# Substitutions in a nanobody designed against a NIPSNAP domain protein

The target was a NIPSNAP domain-containing protein from Actinomycetes: MRIYQLRVYTLSTAEALERYRSIHYPRHLTSFPIFGIGVHGLWTDSSEAPRLYALLSFPADSDPAAVTDRYLASPELHADMEGFDTTAILEVTATRLTPAPGSPLV

The starting binder was a nanobody (VHH) of 116 residues: EVQLVESGGGLVQPGRSLTLSCAASGFFVSLLILGWYRQAPGKQRELVAAIANSRTNYADSVKGRFTISRDNAKNSIYLQMNSLRPEDTALYYCAAKFPWQKEPYWGQGTQVTVSS

Computed backbone of the complex, before any changes:
Amino acid sequence: MRIYQLRVYTLSTAEALERYRSIHYPRHLTSFPIFGIGVHGLWTDSSEAPRLYALLSFPADSDPAAVTDRYLASPELHADMEGFDTTAILEVTATRLTPAPGSPLV
Amino acid sequence: EVQLVESGGGLVQPGRSLTLSCAASGFFVSLLILGWYRQAPGKQRELVAAIANSRTNYADSVKGRFTISRDNAKNSIYLQMNSLRPEDTALYYCAAKFPWQKEPYWGQGTQVTVSS
């Protein structure tokens, strides 16, 4: 059973959100699988708050925090974030999710 | 594993200069908020200088005398301390964090003593 996580990234401005969403987060679609991380969806908030929502999954027997730490220490992170001012990412939260009966994503 | 190792501290006379170095491993300094902090005996730890992206910030007490810099190729940061005064005497710490993290990683510190 994979471990699911909803991540919410709070950016400093709408411009920073657009850059992260359109340039840098797509690079994660190639790098995250190297670490066993699946990306199942990316959304922006209809309330115009500068947030990006990502539904991720991690290997069944893994610790998502440890997997994330390996990624944060990696050349892949460095390449993904090239050209982006990381101080524009003000907060990243993570909520662990368990598929409900009948969920199309398990 | 993340590690920060300070070096370059010592005993110096007032008015002289000293360069502190901090070598980082386990992450790339180009992505981080980096800083030098100091703690004098009986005082709370205080920010001396910080660098993030291309922006720098300094404590008022050191402006014009101290310069923080970063070398991405060596994965290191530096503090150039000019015109040292006895009140600069402290244990100096290197600190680093990702902008979204609450708590920084800390080095073990390097002692700077300014006295005649």

The site lay between Asp69 and Val92 of the target. It ran from a mostly helical stretch bearing Leu72, Ala73, Pro75, Leu77 and His78, through loop residue Asp85 and the helical Thr86 and Thr87, to Ile89 and a strand carrying Glu91 and Val92. Residues are numbered sequentially along each chain, without an antibody numbering scheme.

All three of the nanobody's binding loops reached this surface. In CDR1, Phe28, Ser30 and Leu31 gathered around the target's His78. In CDR2, Asn53 and Arg55 faced its Asp85. In CDR3, Phe98, Pro99 and Trp100 stretched from the target's leucines to the strand.

Every structure and binding change described here was computed, and none was measured. Each step tried one or two substitutions on the best design so far, called the template, and was judged against it.

Step 1. Once p.Ser30Gln was made, the binder was predicted to hold the target far more loosely. Ser30 in CDR1 had formed a hydrogen bond with the target's His78. Glutamine kept that bond and also rested against the histidine, so the contacts did not explain the loss. Its longer, more flexible side chain may have been harder to accommodate. The starting design remained the template.

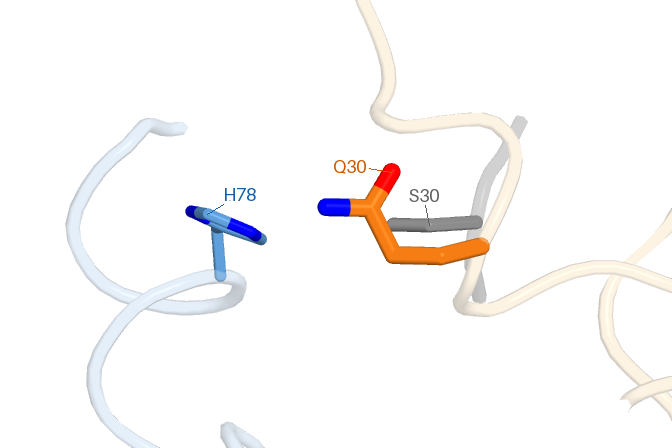
Close-up of p.Ser30Gln beside target His78, with the old side chain in gray, the new one in orange and the target in blue. Only one of the repeated predictions is pictured each time, with dashes for its possible hydrogen bonds; the description keeps to bonds found in a majority of the models.

Step 2. As a result of p.Ser30Leu, predicted affinity fell sharply. Leucine's side chain cannot form the hydrogen bond that serine had made with the target's His78. The variant could not be placed reliably on the target, which left its contacts unknown. Together with the glutamine result, this suggested that the position had little tolerance for bulk, and Ser30 stayed.

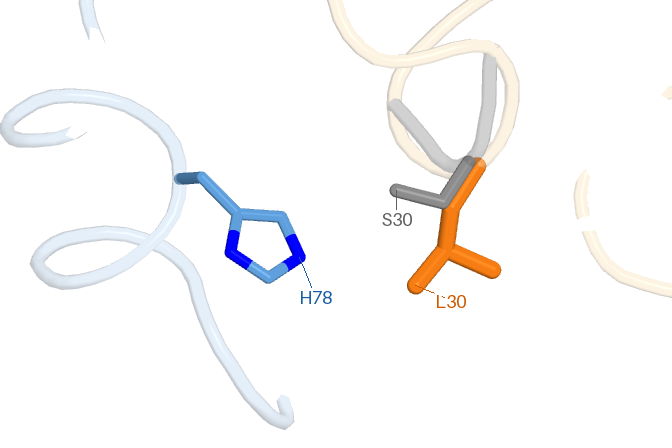
The p.Ser30Leu substitution next to target His78.

Step 3. With p.Asn53Ser, computed affinity was about level with the template's. Asn53 in CDR2 had lain against the target's Asp85 and hydrogen-bonded to it, whereas the shorter serine only grazed it. That bond apparently contributed little, perhaps because the binder's Arg55 already engaged the same aspartate. The template kept Asn53.

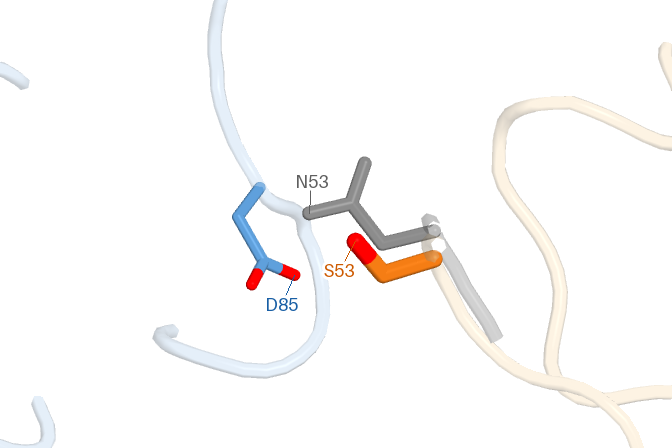
The p.Asn53Ser substitution next to target Asp85.

Step 4. Given p.Gly26Arg, the binder was expected to bind better. Gly26 in CDR1 had made only glancing contact with the target's Ala73. Arginine settled against that alanine and reached Asp69 to form a salt bridge, while the neighbouring binder residue, Phe27, also gained contact with Ala73. Supplying a partner for the acidic Asp69 plausibly helped at this end of the site. The variant became the template.

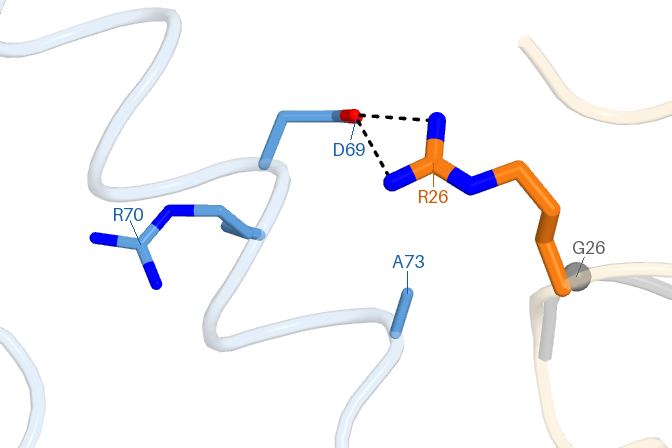
The p.Gly26Arg substitution with target Asp69, Arg70 and Ala73.

Step 5. When p.Ile33Tyr was made, modelled binding was compromised. Ile33 in CDR1 had leaned on the target's Thr87, but tyrosine found no consistent contact with the target. The larger ring probably could not use the space that suited a compact, branched side chain. Ile33 was retained.

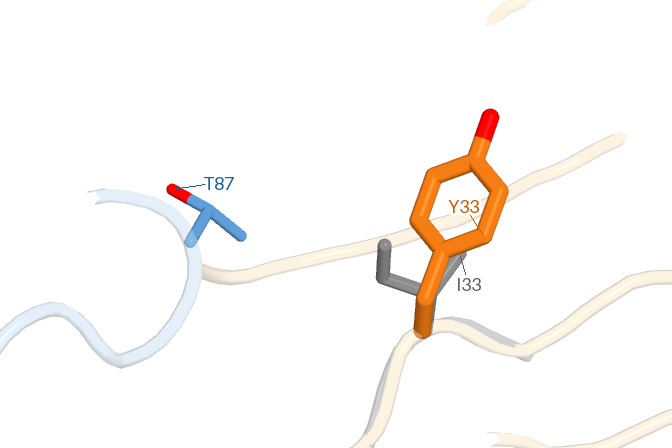
The p.Ile33Tyr substitution near target Thr87.

Step 6. Once p.Phe28Ser and p.Asn53Arg were introduced together, predicted binding was far weaker. The ring of Phe28 had covered the target's Pro75 and His78, while serine merely brushed His78. In CDR2, Arg53 stayed against the target's Asp85 and replaced a hydrogen bond with a salt bridge. Loss of the aromatic surface seemed the likelier cause, although neither substitution was tested alone. Both were dropped.

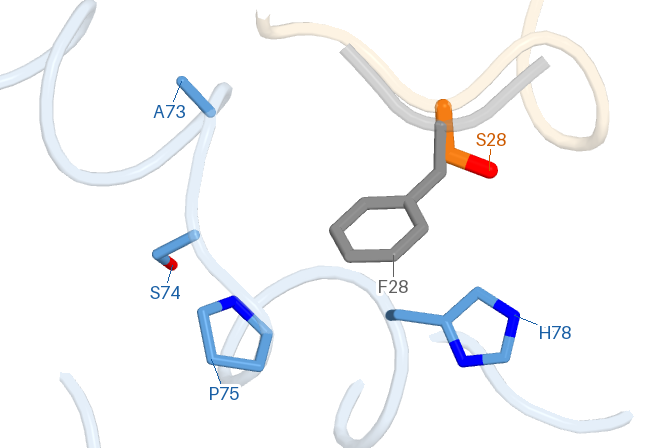
The p.Phe28Ser substitution with target Ala73, Ser74, Pro75 and His78.

Step 7. As a result of p.Leu31Ile and p.Arg55Lys, computed affinity decreased greatly. Isoleucine preserved Leu31's contacts with the target's Leu77 and Thr86, including the backbone hydrogen bond to Thr86, but lost His78. Arg55 had formed a salt bridge with the target's Asp85 and a hydrogen bond with Thr87, and lysine maintained neither. Lysine has the same charge, but lacks the broad guanidinium group that lets arginine serve several partners at once. Either of these conservative changes could have done the damage, and neither was kept.

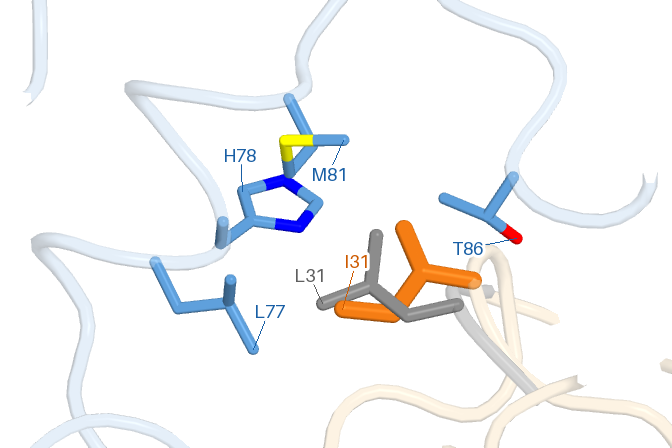
The p.Leu31Ile substitution with target Leu77, His78, Met81 and Thr86.

Step 8. With p.Arg55Ser, predicted affinity was far below the template's. Serine is uncharged and probably too short to replace arginine's links to the target's Asp85 and Thr87, though the modelled complex was too uncertain to show what it did instead. This time position 55 had changed alone, giving direct evidence that the arginine mattered. It stayed in the template.

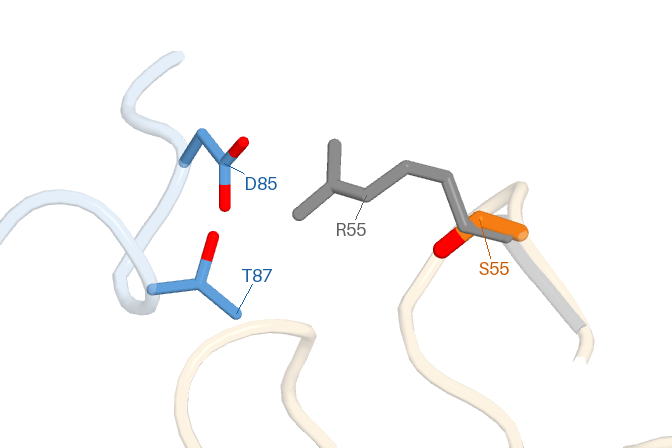
The p.Arg55Ser variant laid onto the earlier design's pose, with target Asp85 and Thr87.

Step 9. Given p.Phe27Tyr and p.Leu34Thr, the binder was predicted to bind more tightly. Tyrosine preserved the ring's contacts with the target's Leu72 and Ala73 and added a hydrogen bond to Asp69, a natural partner for its hydroxyl group. Binder position 34, also in CDR1, had no lasting contact with the target as either leucine or threonine. The contacts therefore pointed to Tyr27, but an indirect effect of Thr34 on the loop could not be excluded. Both substitutions entered the template.

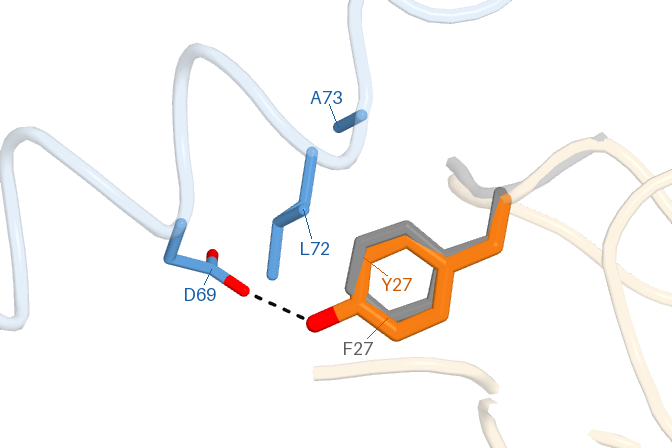
The p.Phe27Tyr substitution with target Asp69, Leu72 and Ala73.

Step 10. When p.Pro99Leu was made, modelled binding was severely compromised. Pro99 in CDR3 had nestled against the target's Thr86 and Thr87, and no dependable arrangement emerged for the leucine variant. Proline restricts the backbone as well as offering a small nonpolar surface, so it may have held its neighbours Phe98 and Trp100 in position. The template was unchanged.

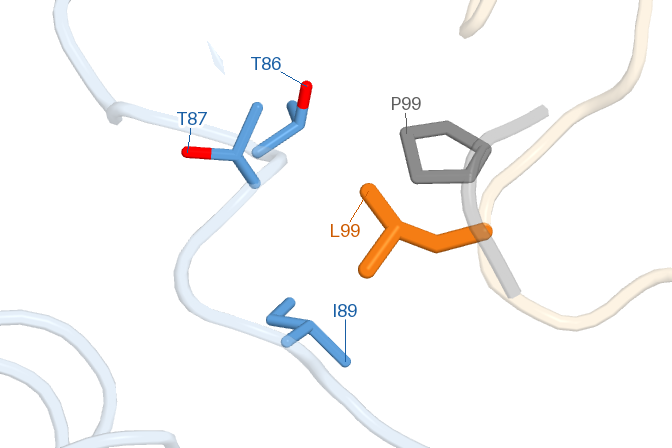
The p.Pro99Leu substitution with target Thr86, Thr87 and Ile89.

Step 11. Once p.Arg26Gly was made, the binder was predicted to hold the target more tightly. This reversal of step 4 gave up the salt bridge to the target's Asp69 and most of the contact with Ala73. In exchange, the binder's framework residue Glu1 gained a backbone hydrogen bond to Asp69. The surroundings had changed since arginine was introduced: with Tyr27 now bonded to Asp69, arginine may have become redundant or crowded the other partners. Gly26 was carried forward alongside Tyr27 and Thr34.

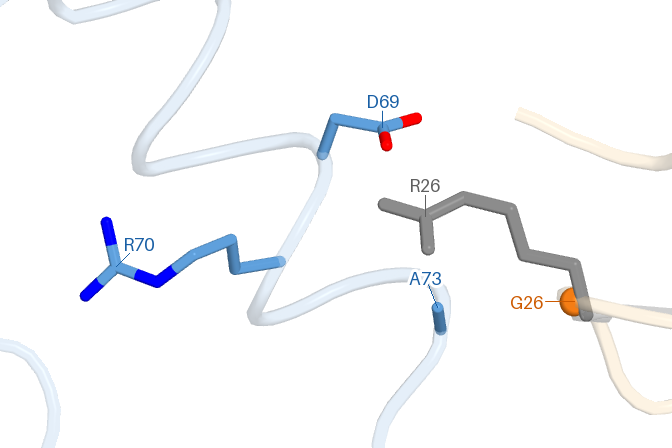
The p.Arg26Gly substitution with target Asp69, Arg70 and Ala73.

Step 12. As a result of p.Phe98Pro, predicted affinity dropped steeply. Phe98 in CDR3 had laid its ring against the target's Leu72 and Leu77, a good match of hydrophobic surfaces. Proline has much less reach and could also have bent the loop, although the variant's placement was too doubtful to confirm either effect. Phe98 was kept.

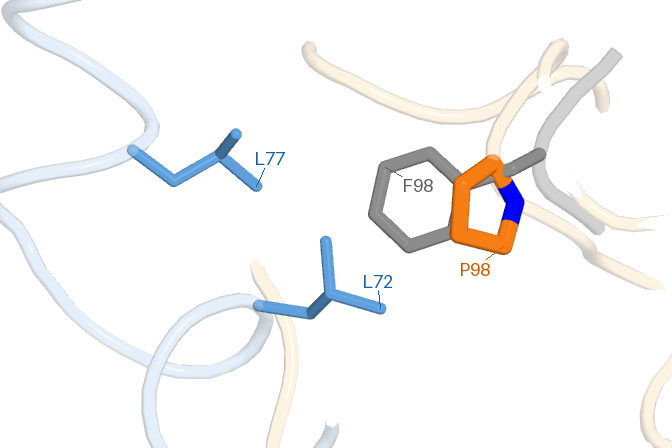
The p.Phe98Pro substitution with target Leu72 and Leu77.

Step 13. With p.Leu31Val, computed affinity was lower than the template's. Valine still touched the target's Thr86 and kept the backbone hydrogen bond to it, but no longer reached Leu77 or His78. A contact gained between the binder's Ile33 and the target's Thr87 did not compensate. Valine and isoleucine both branch next to the backbone and both lost His78, suggesting that leucine's more distant branch fitted this spot better. Leu31 remained.

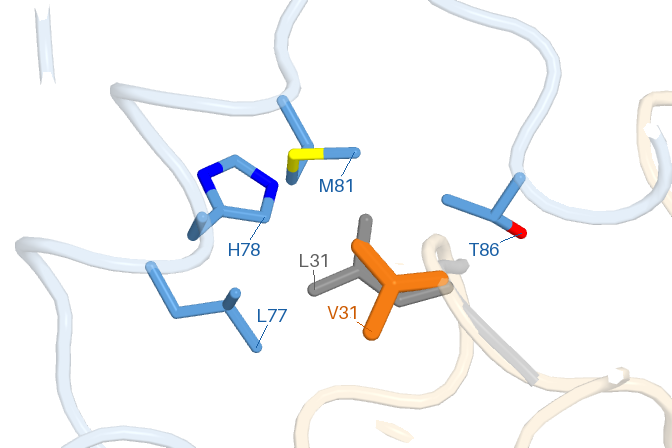
The p.Leu31Val substitution with target Leu77, His78, Met81 and Thr86.

Step 14. Given p.Pro99Tyr, the binder was expected to bind far worse. As with leucine, no trustworthy picture emerged of what replaced proline's contacts with the target's Thr86 and Thr87. An aliphatic and an aromatic replacement had now fared alike, consistent with a need for proline's small size, its rigid backbone, or both. The template retained Pro99.

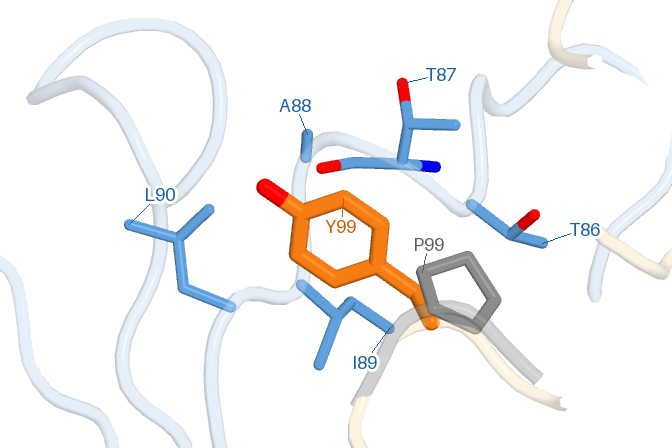
The p.Pro99Tyr variant laid onto the earlier design's pose, with target Thr86, Thr87, Ala88, Ile89 and Leu90.

Step 15. When p.Gly26Leu was made, modelled binding suffered badly. Leucine made fuller contact with the target's Ala73, but the binder lost the hydrogen bonds from its Glu1 to the target's Asp69 and from its Ser30 to the target's His78. Unlike arginine, leucine brought bulk with nothing to offer Asp69, and it may have shifted CDR1 enough to disturb contacts farther along. Gly26 stayed.

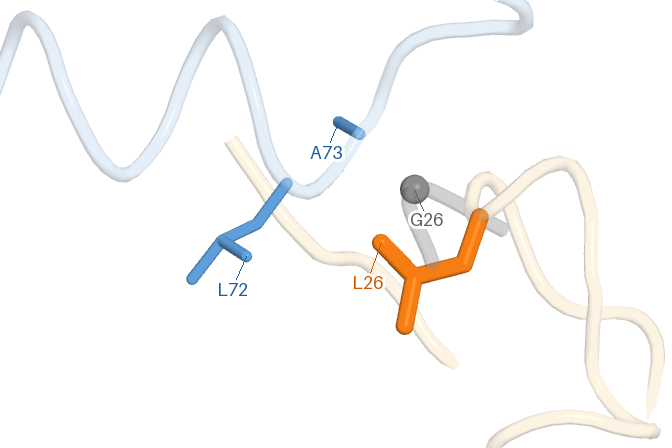
The p.Gly26Leu substitution with target Leu72 and Ala73.

Step 16. Once p.Tyr27Phe and p.Trp100Tyr were combined, the binder was predicted to hold the target far more loosely. The first removed the hydroxyl suited to bonding with the target's Asp69. The second shrank the ring system that had spanned the target's Ile89, Glu91 and Val92. Both losses were plausible causes, but the variant had no reliable bound structure and their effects could not be separated. Neither substitution was carried forward.

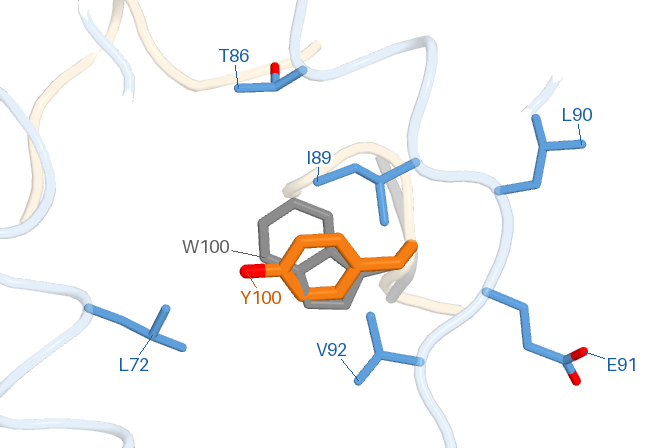
The p.Trp100Tyr substitution laid onto the earlier design's pose, with target residues including Ile89, Leu90, Glu91 and Val92.

Step 17. As a result of p.Ser30Asp, predicted affinity increased. Aspartate kept the hydrogen bond to the target's His78 and fitted more closely against it. Elsewhere, the binder's Asn53 lost its hydrogen bond to the target's Asp85, which step 3 had suggested was dispensable. Glutamine had made the same kinds of contact with His78 on an earlier template and fared far worse, so contacts alone did not explain the gain. Aspartate's shorter side chain and negative charge may have suited the histidine better. The substitution was kept.

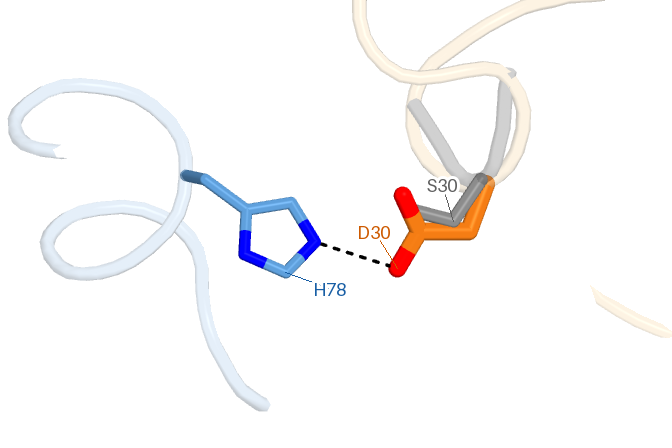
The p.Ser30Asp substitution next to target His78.

The design from step 17 ranked highest overall, with far better predicted binding than the start. It differed from the starting sequence by p.Phe27Tyr, p.Ser30Asp and p.Leu34Thr, all in CDR1.

Its sequence was: EVQLVESGGGLVQPGRSLTLSCAASGYFVDLLITGWYRQAPGKQRELVAAIANSRTNYADSVKGRFTISRDNAKNSIYLQMNSLRPEDTALYYCAAKFPWQKEPYWGQGTQVTVSS

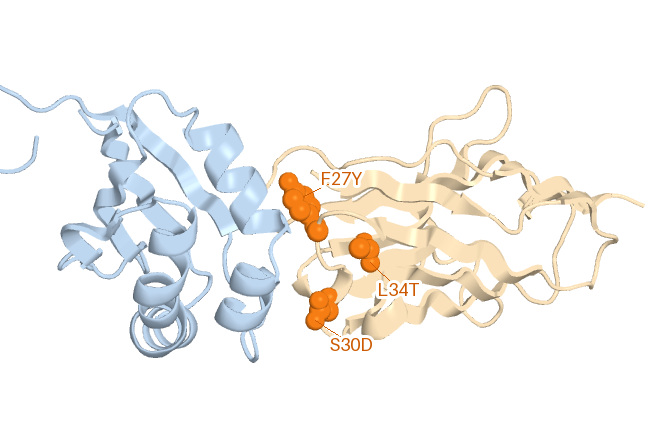
The whole final complex, with the target in pale blue, the binder in pale orange and the side chains that differ from the start as orange spheres.

Against this target, the predictions favored a CDR1 closely fitted to the helical stretch. That meant tyrosine at binder position 27 to cover Leu72 and Ala73 and bond with Asp69, an aromatic ring at 28 over Pro75 and His78, and leucine at 31 to reach Leu77, His78 and Thr86. Position 30 did best with a short polar side chain, especially aspartate, beside the target's His78. Once Tyr27 and Thr34 were present, glycine was preferred at 26.

In the other loops, the favored designs had arginine at 55 to link the target's Asp85 and Thr87, while position 53 tolerated serine. Their CDR3 placed Phe98 on the target's leucines, Pro99 on its threonines and Trp100 along its strand. The evidence for positions 27, 28, 34 and 100 came only from paired substitutions and was less certain.

The predictions argued against leucine at 26, glutamine or leucine at 30, tyrosine at 33, shorter side chains at 31, 55 and 98, and larger ones in place of Pro99. They also warned against judging a substitution by an added contact alone, since its value depended on the residues around it.